Nanobody design against the copper chaperone PCu(A)C from Rhodobium

The site on the Rhodobium copper chaperone PCu(A)C posed a problem of mixed chemistry. Its strands carried flexible, greasy methionines alongside histidines, and charged residues lay around them. A nanobody (VHH) had to cover the nonpolar surface while compensating any polar groups it cut off from water.

Target sequence: MPRLSAILAAATLGLAAATFAPAAYADDHAMMMEGGSATIGDLQLTGAWTRATPPAARAGGGYLKITNNGSKTDYLVSGSVDFAERVEIHEMSVINDVMKMRHLEDGLPVPPGETVALEPGSYHVMFMGMTEPLTEGKAVDVTLTFKNAGDVTIKMPVAKVGARSLAGDGGGMMHDHGNMDMQKSE

Starting nanobody: QVQLVESGGGSVQAGGSLRLSCAASGKTSGVIVVGWFRQAPGKEREGVAALFLLEDIGYYADSVKGRFTVSLDNAKNTVYLQMNSLKPEDTALYYCAATTSTEVSLFDPDDYDYWGQGTQVTVSA

Predicted structure:
Amino acid sequence: MPRLSAILAAATLGLAAATFAPAAYADDHAMMMEGGSATIGDLQLTGAWTRATPPAARAGGGYLKITNNGSKTDYLVSGSVDFAERVEIHEMSVINDVMKMRHLEDGLPVPPGETVALEPGSYHVMFMGMTEPLTEGKAVDVTLTFKNAGDVTIKMPVAKVGARSLAGDGGGMMHDHGNMDMQKSE
Amino acid sequence: QVQLVESGGGSVQAGGSLRLSCAASGKTSGVIVVGWFRQAPGKEREGVAALFLLEDIGYYADSVKGRFTVSLDNAKNTVYLQMNSLKPEDTALYYCAATTSTEVSLFDPDDYDYWGQGTQVTVSA
């Protein structure tokens, strides 16, 4: 019994839809959940954000993750913004119920192959001598200075007062009424 | 230079809730941590919660974790202590305290510079 087999390979999965979710679905609150991103040299900066400040605030905090895809350690040493007099990198820790807060004068090391997170309660970008408040729903430009890679500017979406993460605050405003309590620390 | 006034104390049955307030006035801009302390009759004053003001992060003694929450109302320059699932052993005079130090043992009353007068919390069995 001879069989002629015409196998039609109908694999036409050739459309890589390079479009993000349509802009009509990705409103401003959805975009704020991702945080700002930037690249300089071998450094990838992701998830950048800040929180709103009261009008009389003297300081503010900025947060992000830094991944070093290079072969040498770099250091986040300083920065600049147009809404504060200076930018410092600070470490805050609580060990055995002792809180310590200090300026990292030699910078924050970012070793090769590692991701270093600046987040509430640990490392943060500190905006010192605030000259105007940070307003929820806006974004600000923050220039960060790396010892070896140089200067890079990243946008930081401004989350609400008291925010502990960008996603925890924005979830309820994205049509699904997200649960911000799941993002709070103990 | 910093004045602290507690309010919101009272009597409640076990399992109930209360919210204490700590209103700050004076030269408050240098305050870094606000702590909540309590003192039962015949006992030493003990720390129960502390708030790192810059980042609005709370820290808790083991005896109150999951039941108490500390928070900041920046607009009113007021720190709250929300106390849920109250137990008779939570009965005490509650104080708020403040420090300007960048290094502080969060639950050690000796590390705090400014103190309120206290507000009584009484929890019935």

Nothing was measured in a lab: the structures and the outcomes alike were computed predictions. A script chose the mutations, and each variant was built on and compared with the baseline, meaning the best design up to that point. Residues are numbered sequentially along each chain, with no antibody numbering scheme.

Variant 1. S29->G removed a CDR1 side chain that had rested against the target's R58. The mutation was predicted to be beneficial for binding relative to the starting design, and it was carried forward. G29 only grazed R58, while the binder's L54 gained contact with target H124, and its I57 and L106 drew back from target P120 and V94, respectively. Glycine's flexibility may have let the loop settle more comfortably, and later models showed a backbone hydrogen bond between G29 and target R58.

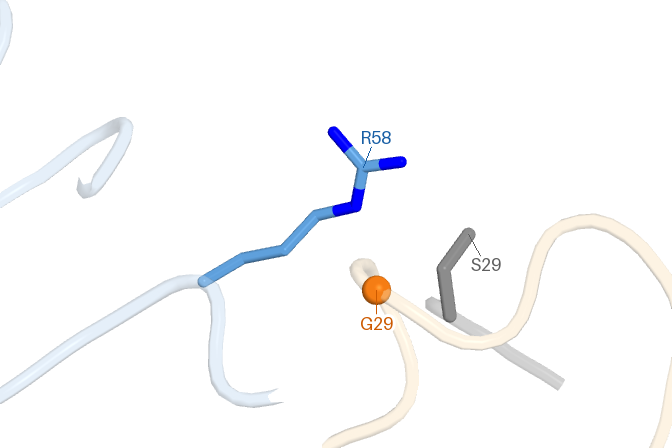
S29->G beside target R58, with the old side chain in gray, the new residue in orange and the target in blue. Throughout, dashed lines are the polar contacts of just the one model drawn; the text counts only contacts that most of the models share.

Variant 2. I57->S + Y59->I + T102->F altered CDR2 and CDR3. I57 had skimmed target G121 and R164, Y59 had leaned on target V94, and T102 had met target M101 through both packing and a backbone hydrogen bond. Predicted binding improved, and this became the baseline. In a shifted pose, F102 kept the hydrogen bond and spread across target H90, M101 and M128, whereas S57 and I59 made little contact. The binder's E55 lost its hydrogen bond to target Y63. An aromatic ring suits methionine and histidine neighbors, but this variant alone could not separate the mutations.

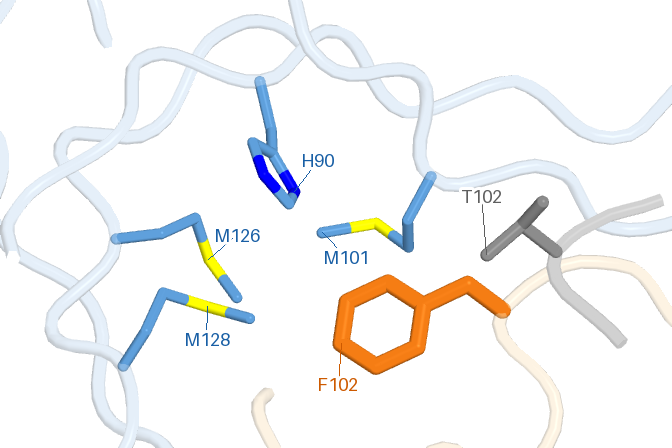
T102->F among target H90, M101, M126 and M128.

Variant 3. E103->D + S105->T + L106->V made conservative changes in CDR3. E103 had formed a salt bridge with target K100, and S105 had brushed target D97 and V98. L106 had lain against target D97 and M99, with a backbone hydrogen bond to D97. With these mutations included, the binder was expected to underperform the baseline by a wide margin, and they were dropped. The pose moved: D103 lost the salt bridge and met target R102, T105 contacted V98, and V106 bonded to the backbone of M99 instead of D97. The loop appeared to have slipped out of register along the target strand.

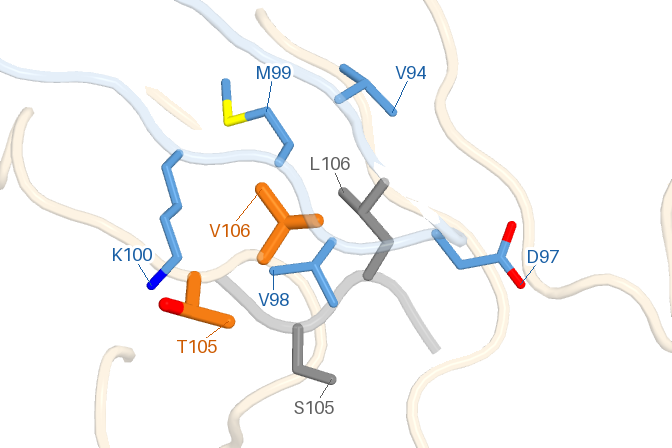
L106->V and S105->T with target V94, D97, V98, M99 and K100.

Variant 4. F102->T took away the ring that had covered target H90, M101 and M128. This variant was predicted to bind the target far worse, so F102 stayed. T102 preserved the backbone hydrogen bond to M101 but none of the packing. The single mutation isolated the value of the phenylalanine, and suggested that threonine was too small and polar to cover this patch.

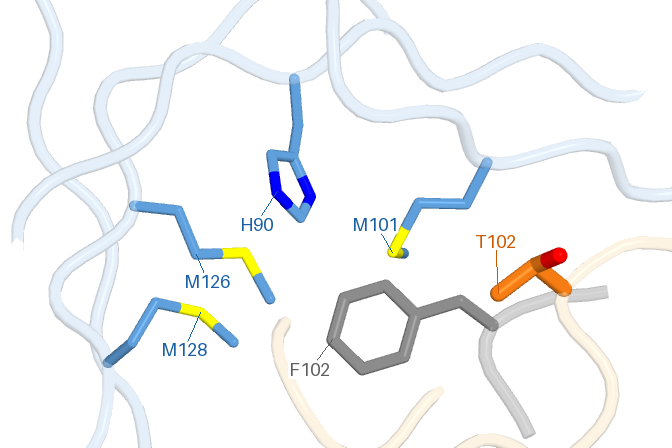
F102->T among target H90, M101, M126 and M128.

Variant 5. T28->R + L106->D + F107->I changed CDR1 and CDR3. T28 had scarcely reached target A56, L106 had contacted target D97 and M99, and F107 had also rested on D97. The combination was computed to be strongly detrimental to binding and was discarded. No reliable pose emerged, so the new contacts were unknown. An aspartate at binder position 106 would plausibly repel D97 and give up nonpolar contact with M99, although the other mutations may have contributed.

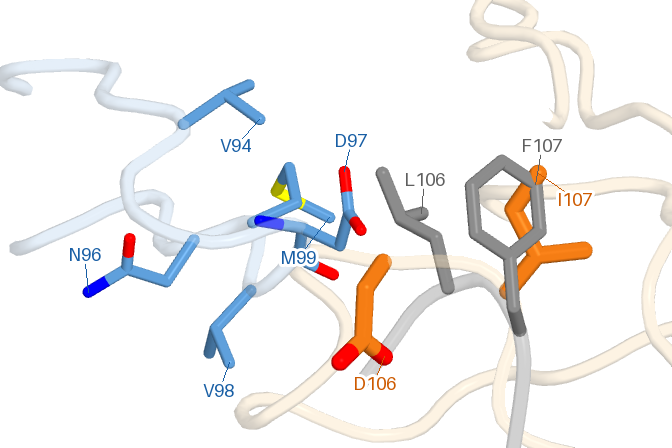
L106->D and F107->I laid onto the earlier design's pose, near target V94, N96, D97, V98 and M99.

Variant 6. F107->Y added a hydroxyl to the CDR3 ring that had sat against target D97. Predicted binding held, and the baseline was left unchanged. Y107 sat against the same residue. Among several changes elsewhere, the binder's F52 traded target V94 for M101, and its V104 lost packing with target M99. The ring probably did the same job in both forms, with no evident partner for the hydroxyl.

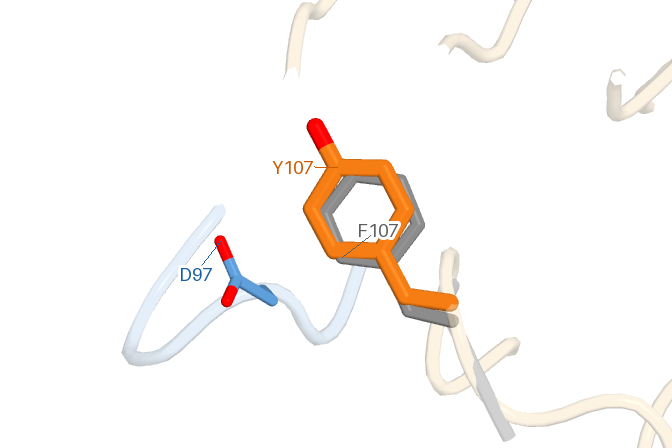
F107->Y next to target D97.

Variant 7. G29->S + F102->T + S105->G restored two starting residues and trimmed a CDR3 serine. G29 had shared a backbone hydrogen bond with target R58, F102 had covered target H90, M101 and M128, and S105 had lightly touched target D97 and V98. With this set included, the binder was expected to fall far below the baseline, and it was not kept. The pose shifted, S29 touched R58 without the hydrogen bond, T102 retained only its backbone bond to M101, and G105 remained peripheral. Given variant 4, losing the ring was probably enough to explain the result.

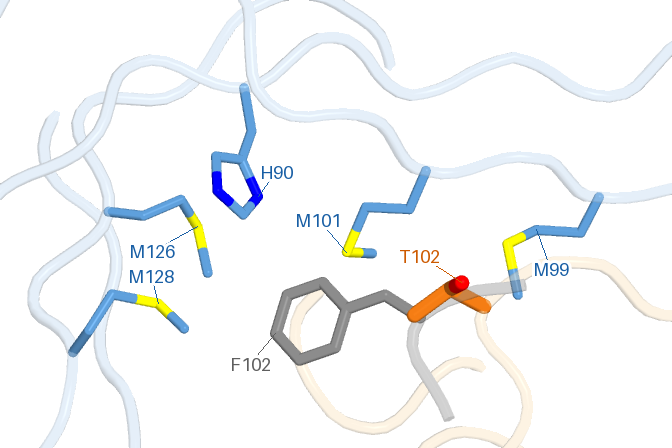
F102->T with target H90, M99, M101, M126 and M128.

Variant 8. G30->A + I59->L + L106->I added a methyl group in CDR1 and exchanged aliphatic isomers in CDR2 and CDR3. G30 and I59 had made only glancing contact with target R58 and D97, respectively, while L106 had lain against target D97 and M99. The variant was predicted to bind about as well, and the baseline stood. A30 still only grazed R58, L59 reached target V94, and I106 kept its backbone bond and packing with D97 but lost M99. The gain and loss may have offset each other, or each may have been small.

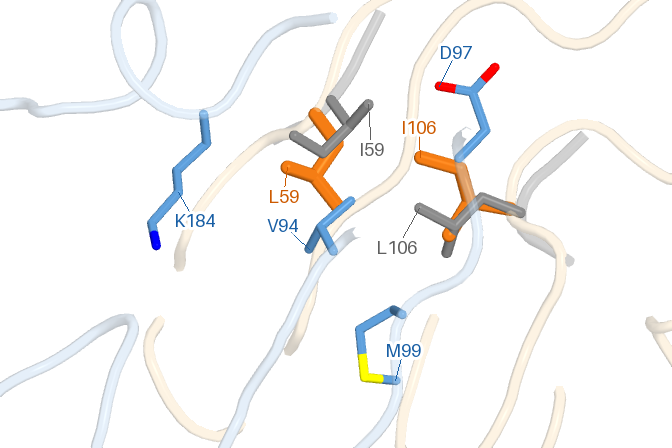
L106->I and I59->L with target V94, D97, M99 and K184.

Variant 9. D56->N + S57->I + I59->Y removed a charge from CDR2 and returned two positions to their starting residues. D56 had rested on target G162, while S57 and I59 had hardly reached target R164 and D97, respectively. The set was predicted to be beneficial for binding and became the baseline. N56 stayed on G162, I57 packed against R164, and Y59 met target V94 and S185. The binder's V33 also gained target M99, and its F52 moved from V94 to target M101. Larger side chains probably filled this side of the interface better, though no single mutation could be credited.

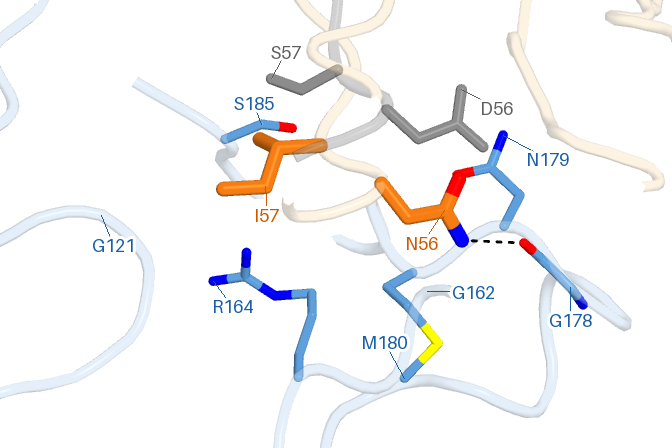
D56->N and S57->I near target G121, G162, R164 and S185.

Variant 10. G58->Q placed a side chain on a CDR2 residue that had just brushed target D181. Modelled binding held, and the mutation was not adopted. The pose shifted, Q58 made only faint contact with target H175, and the binder's F102 lost a contact with target M126. Position 58 seemed to lie at the rim, where glutamine found little to engage.

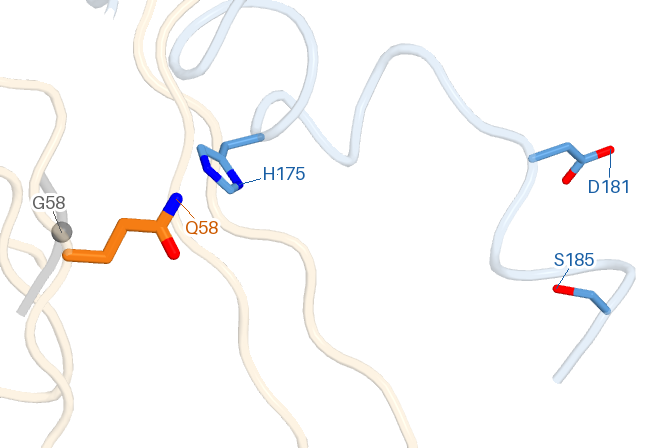
G58->Q near target H175, D181 and S185.

Variant 11. N56->D + G58->D + V104->P put acids in CDR2 and a proline in CDR3. N56 had contacted target G162, G58 had skimmed target D181, and V104 had shared a backbone hydrogen bond with target M99. A binder carrying these mutations was expected to underperform the baseline badly, and they were set aside. D56 kept G162 and added a backbone hydrogen bond to target R164, which D58 only grazed. P104 still bonded to M99 and packed against it, but the binder's F102 lost its backbone bond to target M101. Proline is rigid and lacks an amide hydrogen, so it may have distorted the strand pairing, although the added charges could also have mattered.

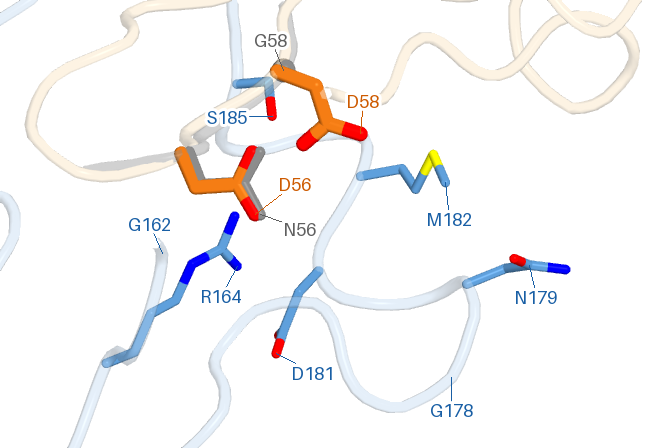
N56->D and G58->D near target G162, R164, D181 and M182.

Variant 12. L54->Q replaced a CDR2 leucine that had lain over target G60 and M126, with its backbone hydrogen-bonded to target R51. The variant was predicted to bind the target worse, and L54 was retained. Q54 made the same contacts, and the binder's E55 gained one with R51, so the contacts alone did not explain the decline. A likely cost was burying a polar amide against methionine with no new hydrogen bond in return.

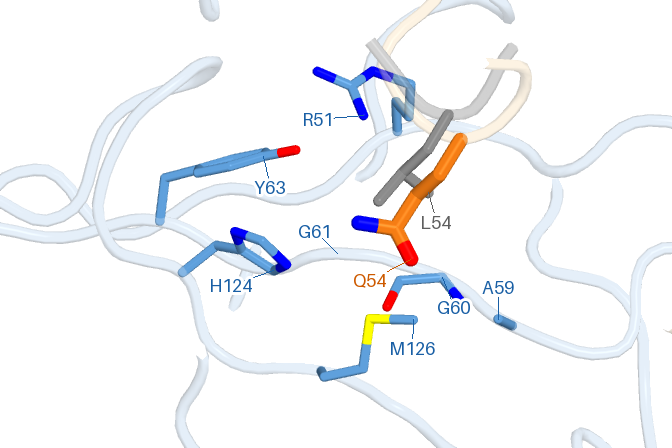
L54->Q among target R51, G60, Y63, H124 and M126.

Variant 13. Y59->E put an acid in place of the CDR2 ring that had touched target V94 and S185. The mutation was computed to be detrimental to binding and was rejected. E59 scarcely reached V94, and the binder's V33 lost target M99. A carboxylate was probably a poor substitute for a broad ring beside this nonpolar surface.

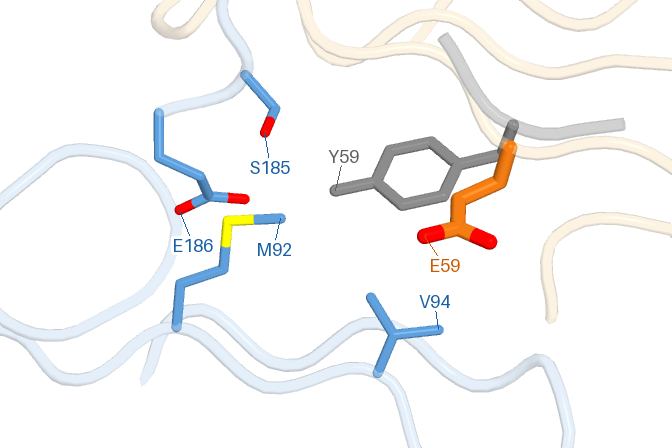
Y59->E with target M92, V94, S185 and E186.

Variant 14. E55->D shortened a CDR2 acid that had packed against target P120 and H124 and hydrogen-bonded to target Y63, H124 and the backbone of G121. Predicted binding improved, and the mutation joined the baseline. D55 kept those interactions and added a salt bridge to target R51. Nearby, the binder's N56 gained a hydrogen bond to the backbone of target G162, and its Y59 reached target M92. The shorter side chain apparently placed the same charge more snugly in this polar pocket.

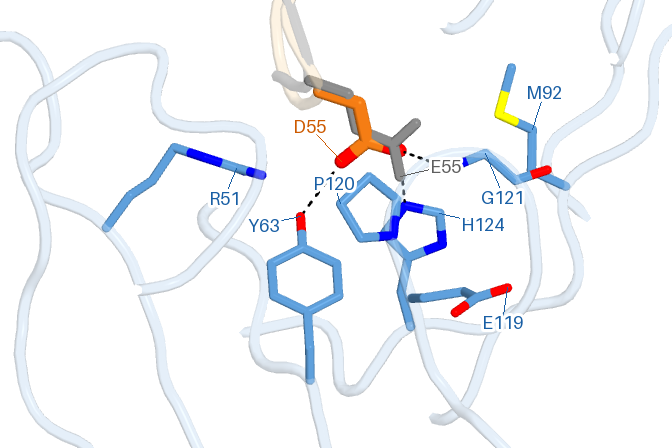
E55->D among target R51, Y63, P120, G121 and H124.

Variant 15. Y59->K introduced a positive charge where the ring had covered target M92 and V94. With lysine included, the binder was expected to underperform the baseline, so Y59 stayed. K59 touched V94 but not M92, and the binder's V33 again lost target M99. Since both charges fared worse here, the position seemed to reward nonpolar coverage over charge of either sign.

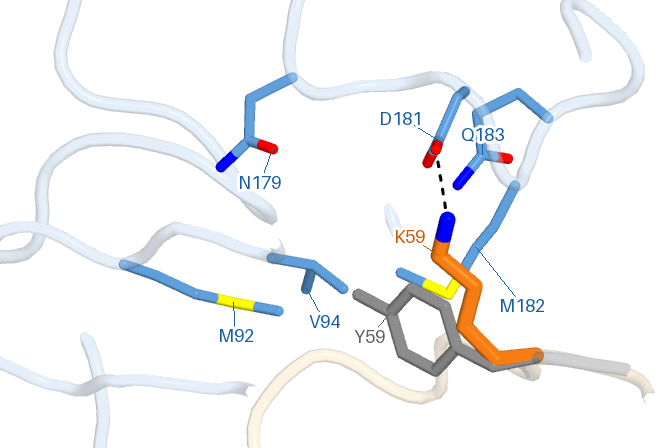
Y59->K near target M92, V94, D181 and M182.

The best design overall was variant 14, which differed from the start by S29->G + E55->D + D56->N + T102->F. It was predicted to bind far better than the starting nanobody, and its interface was modelled with confidence.

Final nanobody: QVQLVESGGGSVQAGGSLRLSCAASGKTGGVIVVGWFRQAPGKEREGVAALFLLDNIGYYADSVKGRFTVSLDNAKNTVYLQMNSLKPEDTALYYCAATTSFEVSLFDPDDYDYWGQGTQVTVSA

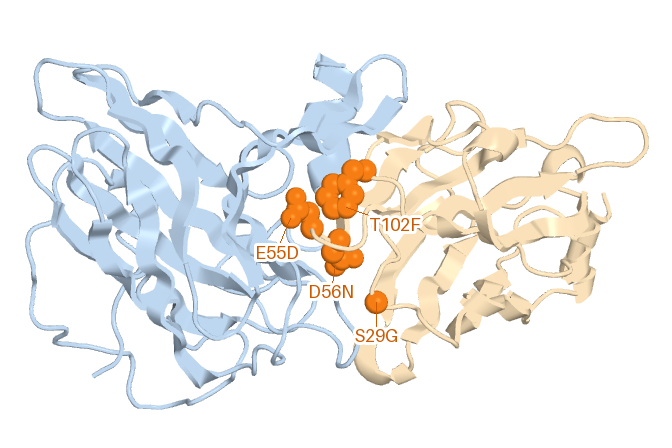
The final complex, with the target in pale blue, the binder in pale orange and the side chains that differ from the start as orange spheres.

The predictions favored a CDR3 whose backbone paired with the target, binder positions 102, 104 and 106 bonding to target M101, M99 and D97. The clearest side-chain preference was for an aromatic ring at binder position 102, covering target H90, M101 and M128. Alongside it, the binder's E103 paired with target K100, an aliphatic residue suited position 106, and either phenylalanine or tyrosine served at 107.

In CDR2, the predictions favored leucine at 54 over target M126, a short acid at 55 among target R51, Y63 and H124, and tyrosine at 59 against target M92 and V94. The binder's N56 and I57 were supported only as part of a group. In CDR1, glycine was preferred to serine at 29, beside target R58.

The predictions argued against a small polar residue at binder position 102, a polar amide at 54 and either charge at 59. Proline at 104, aspartate at 106 and shortening 103 and 106 together also looked best avoided, though these were tested only alongside other mutations.